Reading the Interface Between a Minibinder and a NUDIX Hydrolase

The binder covers a stretch of strands rich in hydrophobic side chains, edged by more polar loops and part of a helix. This surface belongs to our target, a NUDIX family hydrolase from Holdemania, and the 79-residue minibinder lays two helices across it. Every structure and binding outcome here is computed, and none is measured.

Target sequence: MDLSFNIGTSCFNLRACAVIVHGEALLVMRDQKQPYAYLPGGRIKLNETAQQALIRELQEEIGIQAQIERPLWVTQAFFTEPASQQKFHEIGFYFLVSWKENETLPTINNFIRWENEIEHRFEWVSFDELSNIDVQPEFIKNRIRSLPEQLELLLDFNQG

Starting binder: SSSEERERQQRTFDNLADQTLPIGLQLLFVEVELEADADSGSAAAERRKRRNRARKDELFDQQQEVVDQFPELKREYDR

Folding the sequences together gives this model.
């Protein structure tokens, strides 16, 4: 069961997200439902930690055995999803992630993976180019070059 | 009264966040400690792992108690 609940016309959920870097490029994903790129990850389920959720989601979305290097941020985010116009109160858990050396993650080219008939497009976006694209969460643009050594708590009033 | 309903929903969200965020943070740090001890075979590390596994289970129970406080959420969960 996802820790994701509709209350009236709004949604409360918990999400784990991965910061995956190679050189000076960040891995982002897109699907056809959203006008923006976003960090890989997903909803946290009852009886699983944020780390466990992220490892599960990255196996499902990318097909890698993720290694959680460290926590970066825990956020409270308040936003309206553009496609559905649904309002969200989201607790986000962000981790620096690496993968096992025997994985076949492409590190030079963009690539596609399929999850339940949904196409996920993965792009390596250089840190310099992040300012030129619509990526969520937006705070990653200003923080990618200075990832925290210790967990930081953030409020994200991202009005959609 | 749609304004009253929105305010009540917002208070429900705030209460839910106020309860779940601390539990989520504690779960995060318990998992960090378990990972730090994963490859150690020392007696101290084994005692810490046992304590932290028990703490993780207790935190999951607390998370279930939060869900149970909101019958609306419990009905969705049971479906």
């Amino acid at each position: 069961m996802d820790l994701s609940f509709n209350i009236g016309t709004s949604c409360f959920n918990l999400r784990a997200c991965a910061v995956i870097v190679h050189g000076e490029a960040l891995l982002v994903m897109r699907d056809q439902k959203q006008p923006y790129a976003y960090l890989p990850g997903g909803r946290i389920k009852l009886n699983e930690t944020a780390q466990q959720a992220l490892i599960r989601e990255l196996q499902e979305e990318i097909g890698i055995q993720a290694q959680i290097e460290r926590p970066l941020w825990v956020t409270q985010a308040f936003f309206t999803e553009p496609a559905s116009q649904q309002k969200f109160h989201e607790i986000g858990f962000y981790f620096l992630v690496s993968w096992k050396e025997n994985e076949t993650l492409p590190t030079i080219n963009n690539f596609i993976r399929w999850e339940n008939e949904i196409e996920h497009r993965f792009e390596w976006v250089s840190f310099d180019e992040l300012s030129n694209i619509d990526v969520q969460p937006e705070f990653i643009k200003n923080r990618i070059r200075s990832l925290p050594e210790q967990l930081e708590l953030l409020l994200d009033f991202n009005q959609g | 009264s749609s304004s009253e309903e929105r305010e009540r929903q917002q208070r429900t969200f705030d209460n839910l966040a106020d309860q779940t965020l601390p539990i989520g943070l504690q779960l995060l740090f318990v998992e960090v400690e378990l990972e730090a001890d994963a490859d150690s075979g020392s007696a101290a590390a084994e005692r810490r792992k046992r304590r932290n596994r028990a703490r993780k289970d207790e935190l999951f129970d607390q998370q279930q108690e939060v869900v149970d406080q909101f019958p609306e959420l419990k009905r969705e969960y049971d479906r």

Each candidate is compared with the parent sequence, the best design up to that point.

1. How does E35D/Q64E alter the way the binder recognises the target? Prediction: Recognition improves. On the binder's second helix, Gln64 only grazes target Leu46, whereas Glu64 rests against it. Position 35, on the first helix, has no lasting contact before or after. Binder Glu31 also gains a hydrogen bond to target Thr49. A closer fit along this loop may explain the gain, though neither swap is tested alone. Both enter the parent sequence.

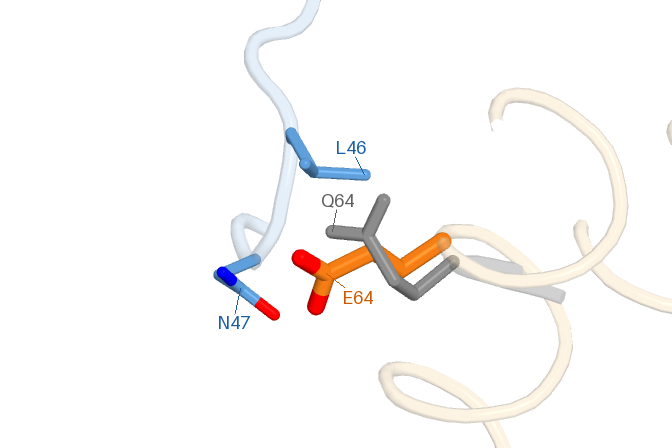
Q64E beside target Leu46 and Asn47, with the old side chain gray, the new one orange and target residues blue. These views use one predicted model apiece and draw its polar contacts as dashes; the description keeps to bonds found in a majority of the models.

2. Will L16V/L28M let the binder engage the target more strongly? Prediction: No, about as strongly. On the first helix, Val16 keeps leucine's contact with target Phe12 and adds Phe5. Binder Met28 retains target Pro71, Phe93 and Phe95 and also reaches Val74 and Leu151, while binder Glu31 loses its hydrogen bond. Both swaps preserve hydrophobic character, which probably explains the tolerance. The parent sequence stays.

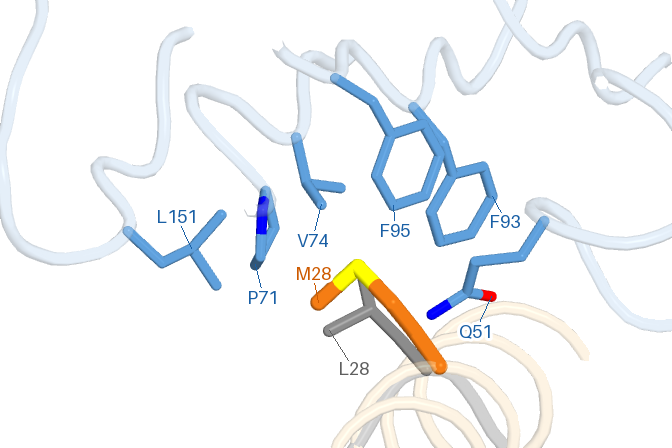
L28M among target Gln51, Pro71, Val74, Phe93, Phe95 and Leu151.

3. Is G24T/R79Q expected to increase the affinity of the binder for the target? Prediction: No; a large decrease is expected. Binder Gly24, on the first helix, just brushes target Phe93, and the binder's terminal Arg79 has no steady partner. The candidate cannot be placed reliably on the target. Threonine may crowd a spot where glycine lets the helix lie close, but the swaps are not separated. Neither is kept.

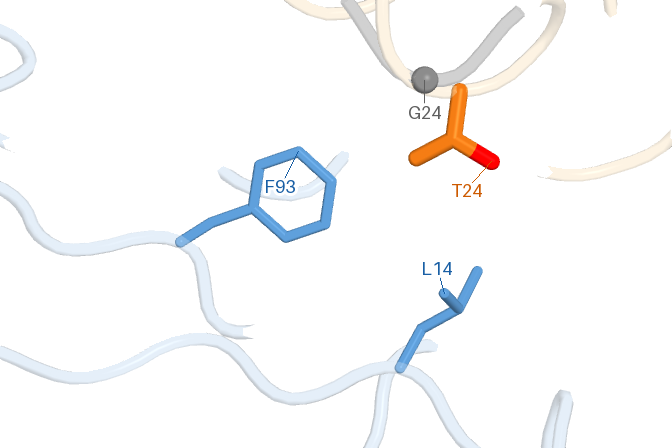
G24T near target Leu14 and Phe93.

4. What does F13Y/L21Q do to recognition of the target? Prediction: Recognition worsens sharply. In the parent's first helix, Phe13 nestles against target Ile7, Ser10, Cys11 and Phe12, and Leu21 meets target Gln76 and Ile91. Both swaps add polar groups, which may be costly to bury. No dependable bound arrangement emerges to check that idea, and both are dropped.

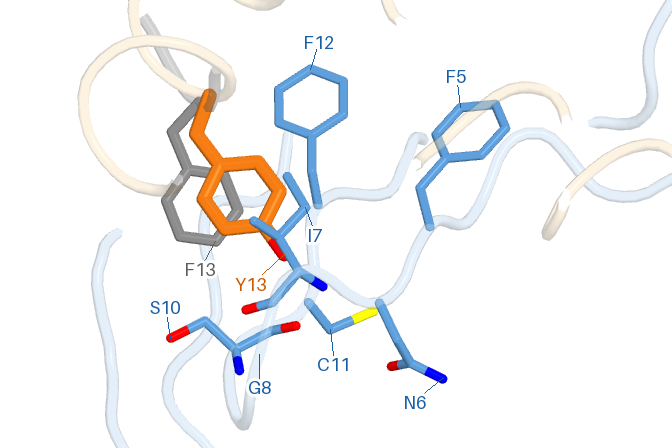
F13Y overlaid on the parent's pose, near target Ile7, Ser10, Cys11 and Phe12.

5. Will K56R/L73Q give the binder a stronger hold? Prediction: No, a far weaker one. On the parent's second helix, Lys56 touches target Thr49 and Leu73 covers target Phe5 and Ile7. The candidate's position is too uncertain to read new contacts. Arginine preserves the charge, so the polar glutamine facing two hydrophobic residues is the likelier culprit, though unproven. We keep the parent sequence.

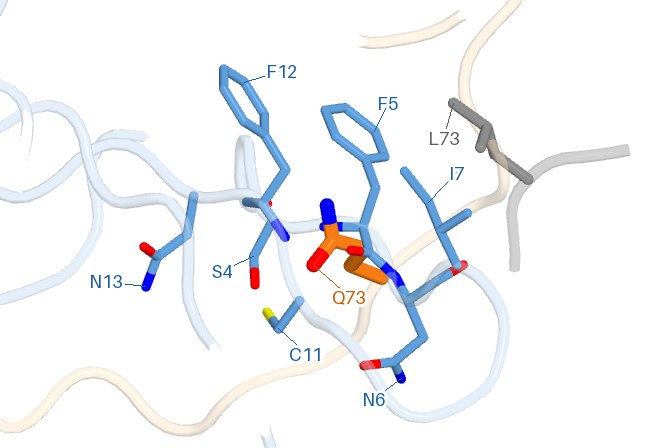
L73Q on the parent's pose, with target residues including Phe5, Ile7 and Phe12.

6. Should we expect E31S/F60E to raise affinity? Prediction: No; a steep fall is expected. Binder Glu31 lies against target Thr49 and Gln51, hydrogen bonding to the former. From the second helix, binder Phe60 spans target Asn47, Glu48 and Thr49. The candidate yields no trustworthy complex. Serine may be too short to reach, and glutamate at 60 may repel target Glu48 while giving up a broad ring. Both swaps are set aside.

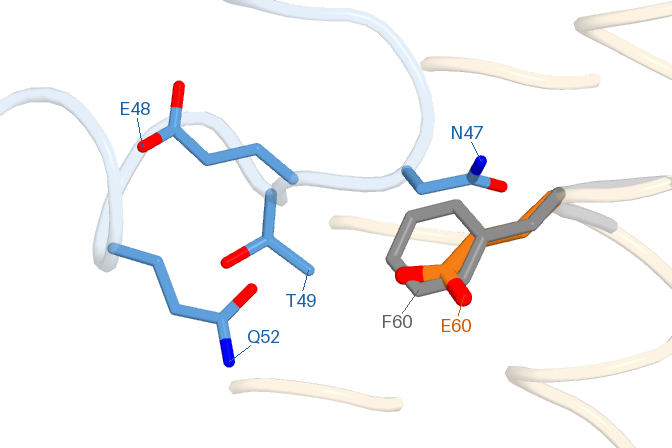
F60E on the parent's pose, facing target Asn47, Glu48, Thr49 and Gln52.

7. How does L16R/R79H change recognition? Prediction: It becomes much worse. Binder Leu16 sits against target Phe12, while binder Arg79 holds no lasting contact, and the candidate has no credible placement. Since valine is tolerated at 16 in candidate 2, a long, charged side chain beside that aromatic ring is a plausible cause, although the histidine cannot be cleared. The parent sequence stands.

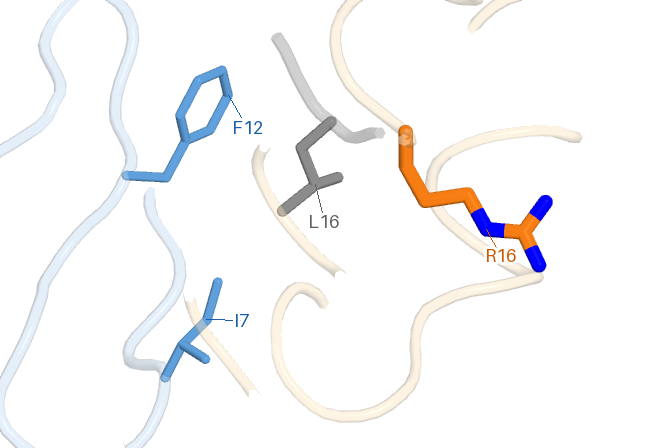
L16R on the parent's pose, beside target Ile7 and Phe12.

8. Will V67A/K74E let the binder engage the target more strongly? Prediction: Yes, more strongly. On the second helix, Ala67 keeps valine's contact with target Phe5. Binder Lys74 has no steady partner, but Glu74 forms a backbone-to-backbone hydrogen bond with target Asn6. That bond uses no side chain, so the pair may work by adjusting how the helix sits. Binder Gln10 and Phe13 also pick up target His89, while binder Glu31 loses its hydrogen bond and binder Gln63 leaves target Leu46. Both swaps are carried forward.

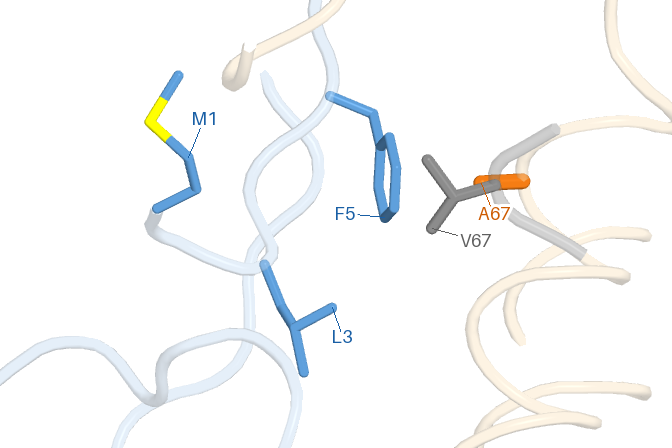
V67A near target Met1, Leu3 and Phe5.

9. Is E31Q expected to increase affinity? Prediction: No; a large decrease is expected. Binder Glu31, on the first helix, leans on target Thr49 and Gln51, and with Gln31 no reliable complex is found. Glutamine has nearly the same shape, which suggests that the negative charge matters. The contacts do not show why, as this parent lacks even the hydrogen bond to Thr49. Glutamate stays.

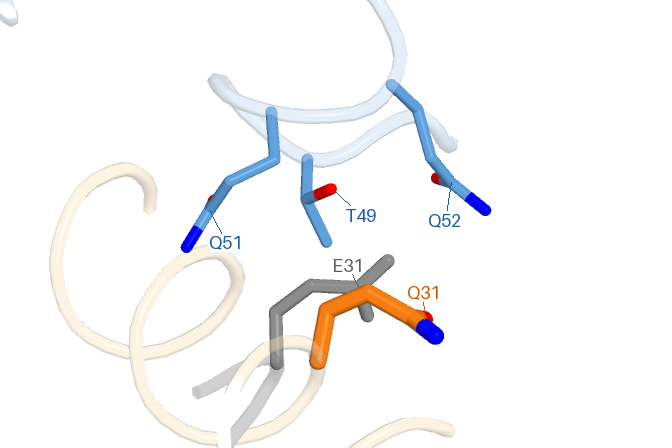
E31Q on the parent's pose, by target Thr49, Gln51 and Gln52.

10. How does L28M alone alter recognition? Prediction: Recognition is essentially unchanged. Like leucine, binder Met28 touches target Pro71 and Phe95 and hydrogen bonds through its backbone to target Gln51. It trades target Phe93 for Val74 and Leu151. This hydrophobic patch seems to accept either side chain, and the parent sequence keeps leucine.

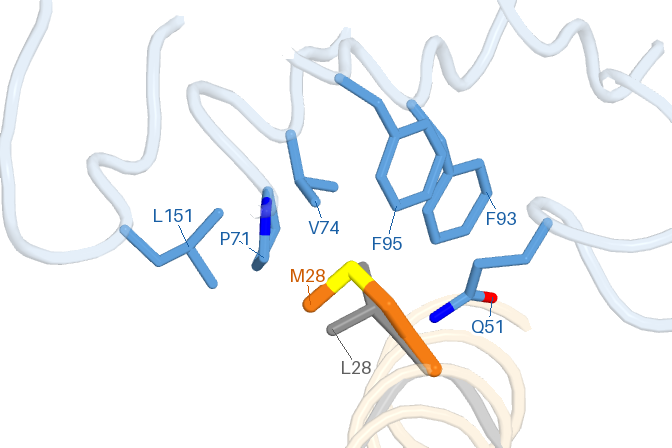
L28M with target Gln51, Pro71, Val74, Phe93, Phe95 and Leu151.

11. Will L25D/L27E tighten the binder's grip? Prediction: No, the grip loosens greatly. On the parent's first helix, Leu25 meets target Val74 and Leu153, and Leu27 meets target Thr49. The candidate settles into no convincing position. Carboxylates are costly to pull out of water, so aspartate facing two hydrophobic residues looks especially unsuitable, though either swap could be responsible. Neither is adopted.

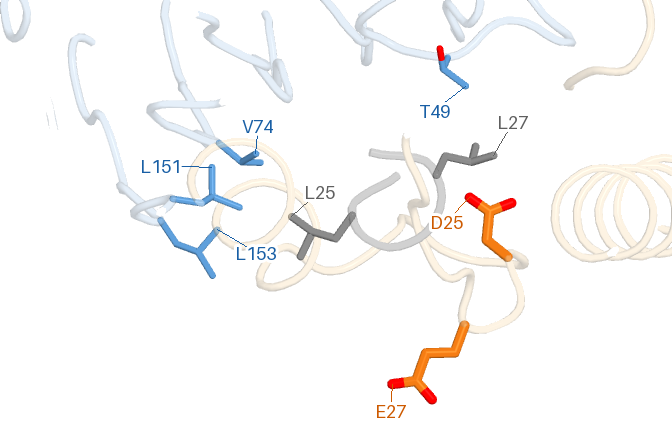
L25D/L27E on the parent's pose, with target Thr49, Val74, Leu151 and Leu153.

12. Is F13L expected to raise the binder's affinity? Prediction: No; little change is expected. Binder Leu13 keeps target Ile7 and Phe12 but gives up the ring's contacts with Ser10, Cys11 and His89. Among other adjustments, binder Gln10 loses its hydrogen bond to target His89, while binder Thr20 and Phe70 gain target Phe12 and Phe5, respectively. A smaller hydrophobic residue apparently suffices, perhaps because others compensate. The parent sequence retains Phe13.

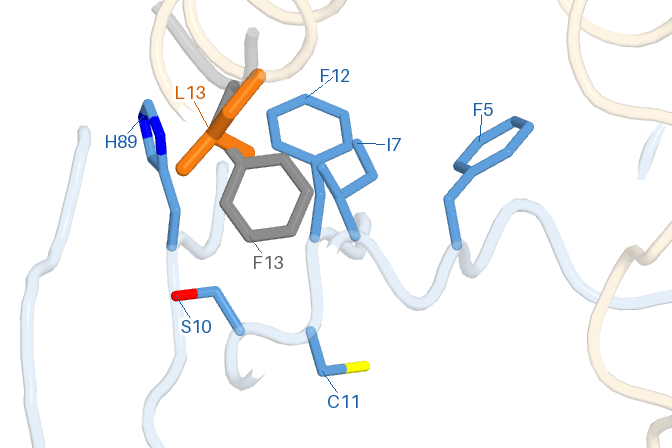
F13L among target Phe5, Ile7, Ser10, Cys11, Phe12 and His89.

13. How does E31I affect recognition? Prediction: Recognition worsens severely. Where binder Glu31 meets target Thr49 and Gln51, Ile31 offers only a branched hydrocarbon, and the binder can no longer be positioned with confidence. With both a polar and a hydrophobic replacement faring badly on their own, we can infer a preference for the carboxylate. The swap is discarded.

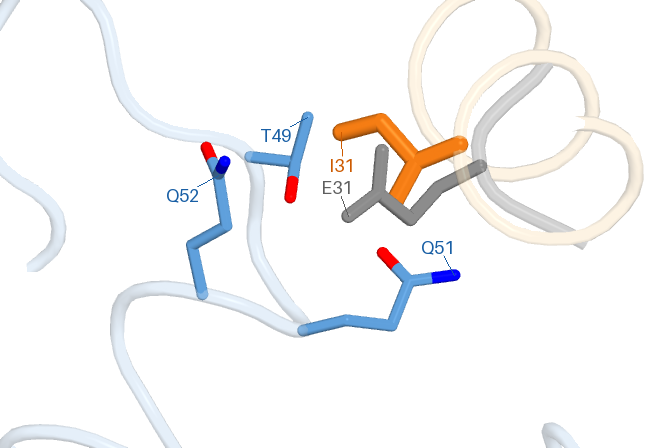
E31I on the parent's pose, near target Thr49, Gln51 and Gln52.

14. Will P71K let the binder engage the target more strongly? Prediction: Yes, more strongly. Binder Pro71, in the second helix, has no steady contact, whereas Lys71 lies against target Phe5. The binder shifts: its Phe13 gains target Phe5 and Asn6, its Gln10 switches hydrogen bond partner from target His89 to Ser10, and its Gln9 and Thr12 leave target Ile7. Proline restricts the backbone and cannot donate a helical hydrogen bond, so its removal may matter more than lysine's arrival. P71K joins the parent sequence.

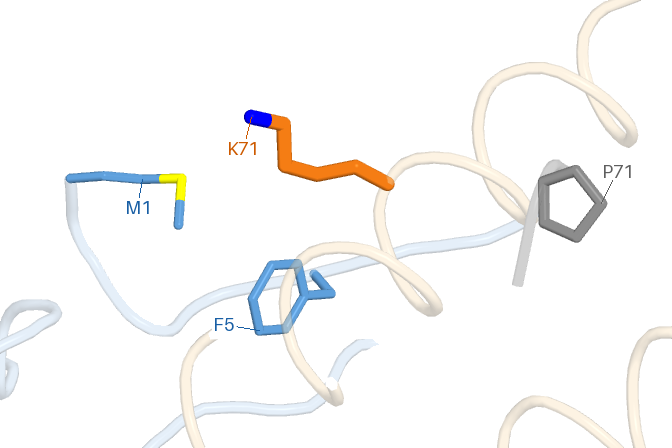
P71K beside target Met1 and Phe5, with the old binder overlaid on the new pose.

15. Is Q63L/E74K expected to increase affinity? Prediction: No; about the same affinity is expected. On the second helix, Gln63 rests on target Leu3, but Leu63 only skims target Leu3 and Leu46. Binder Lys74 touches target Ile7, replacing glutamate's contact with target Phe5 and its hydrogen bond to the Asn6 backbone. Contacts along the first helix are both gained and lost. Glutamate at 74 therefore seems dispensable in this setting, but the parent sequence remains as it is.

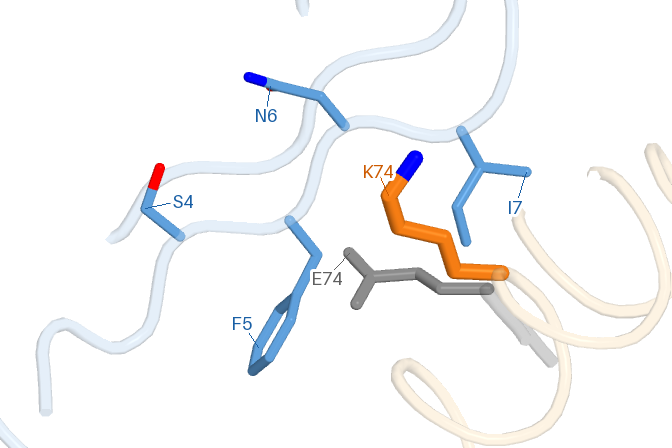
E74K alongside target Ser4, Phe5, Asn6 and Ile7.

16. How does Q63L/K71Q alter the way the binder recognises the target? Prediction: Recognition stays much the same. Binder Leu63 keeps glutamine's contact with target Leu3, binder Gln71 touches target Met1 instead of Phe5, and binder Leu27 leaves target Thr49. This fits the idea that position 71 benefits mainly from losing proline. Neither swap is taken up.

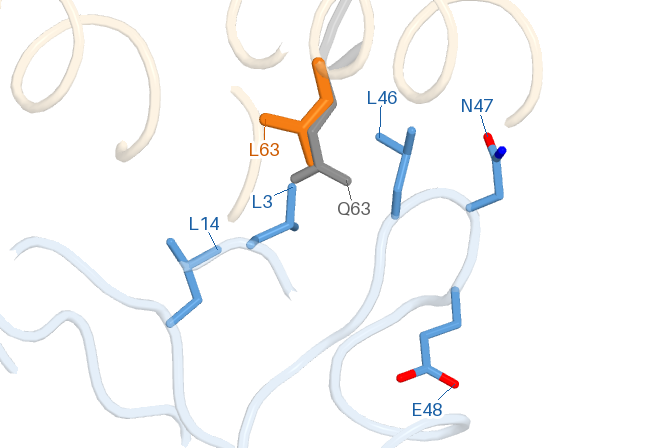
Q63L near target Leu3, Leu14, Leu46, Asn47 and Glu48.

The best design overall is candidate 14, carrying E35D/Q64E/V67A/P71K/K74E. It is predicted to bind far better than the starting binder, with a confidently modelled interface.

Final binder: SSSEERERQQRTFDNLADQTLPIGLQLLFVEVELDADADSGSAAAERRKRRNRARKDELFDQQEEVADQFKELEREYDR

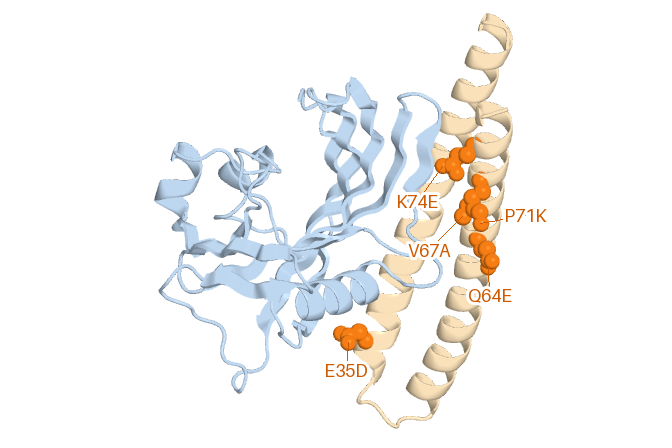
The whole final complex, with the target pale blue, the binder pale orange and side chains that differ from the start as orange spheres.

So what does this target want from a binder? The predictions favor a hydrophobic face on the first helix: binder Phe13 against target Ile7 and Phe12, and binder Leu21, Leu25 and Leu28 across target Ile91, Val74 and Phe95. Leucine serves about as well at 13, as does methionine at 28, and position 16 accepts leucine or valine. At the polar edge around target Thr49, they favor binder Glu31, the clearest single preference, with binder Phe60 covering the loop. Near target Phe5 and Ile7, they favor binder Leu73 and a residue such as lysine or glutamine at 71. Binder Glu64, Ala67 and Glu74 also contact the target, though each arrives as half of a favorable pair.

The predictions argue against glutamine or isoleucine at binder position 31 and proline at 71. Less certainly, because the evidence comes from paired swaps, they also discourage added bulk at binder Gly24 and polar or charged replacements at positions 13, 16, 21, 25, 27, 60 and 73.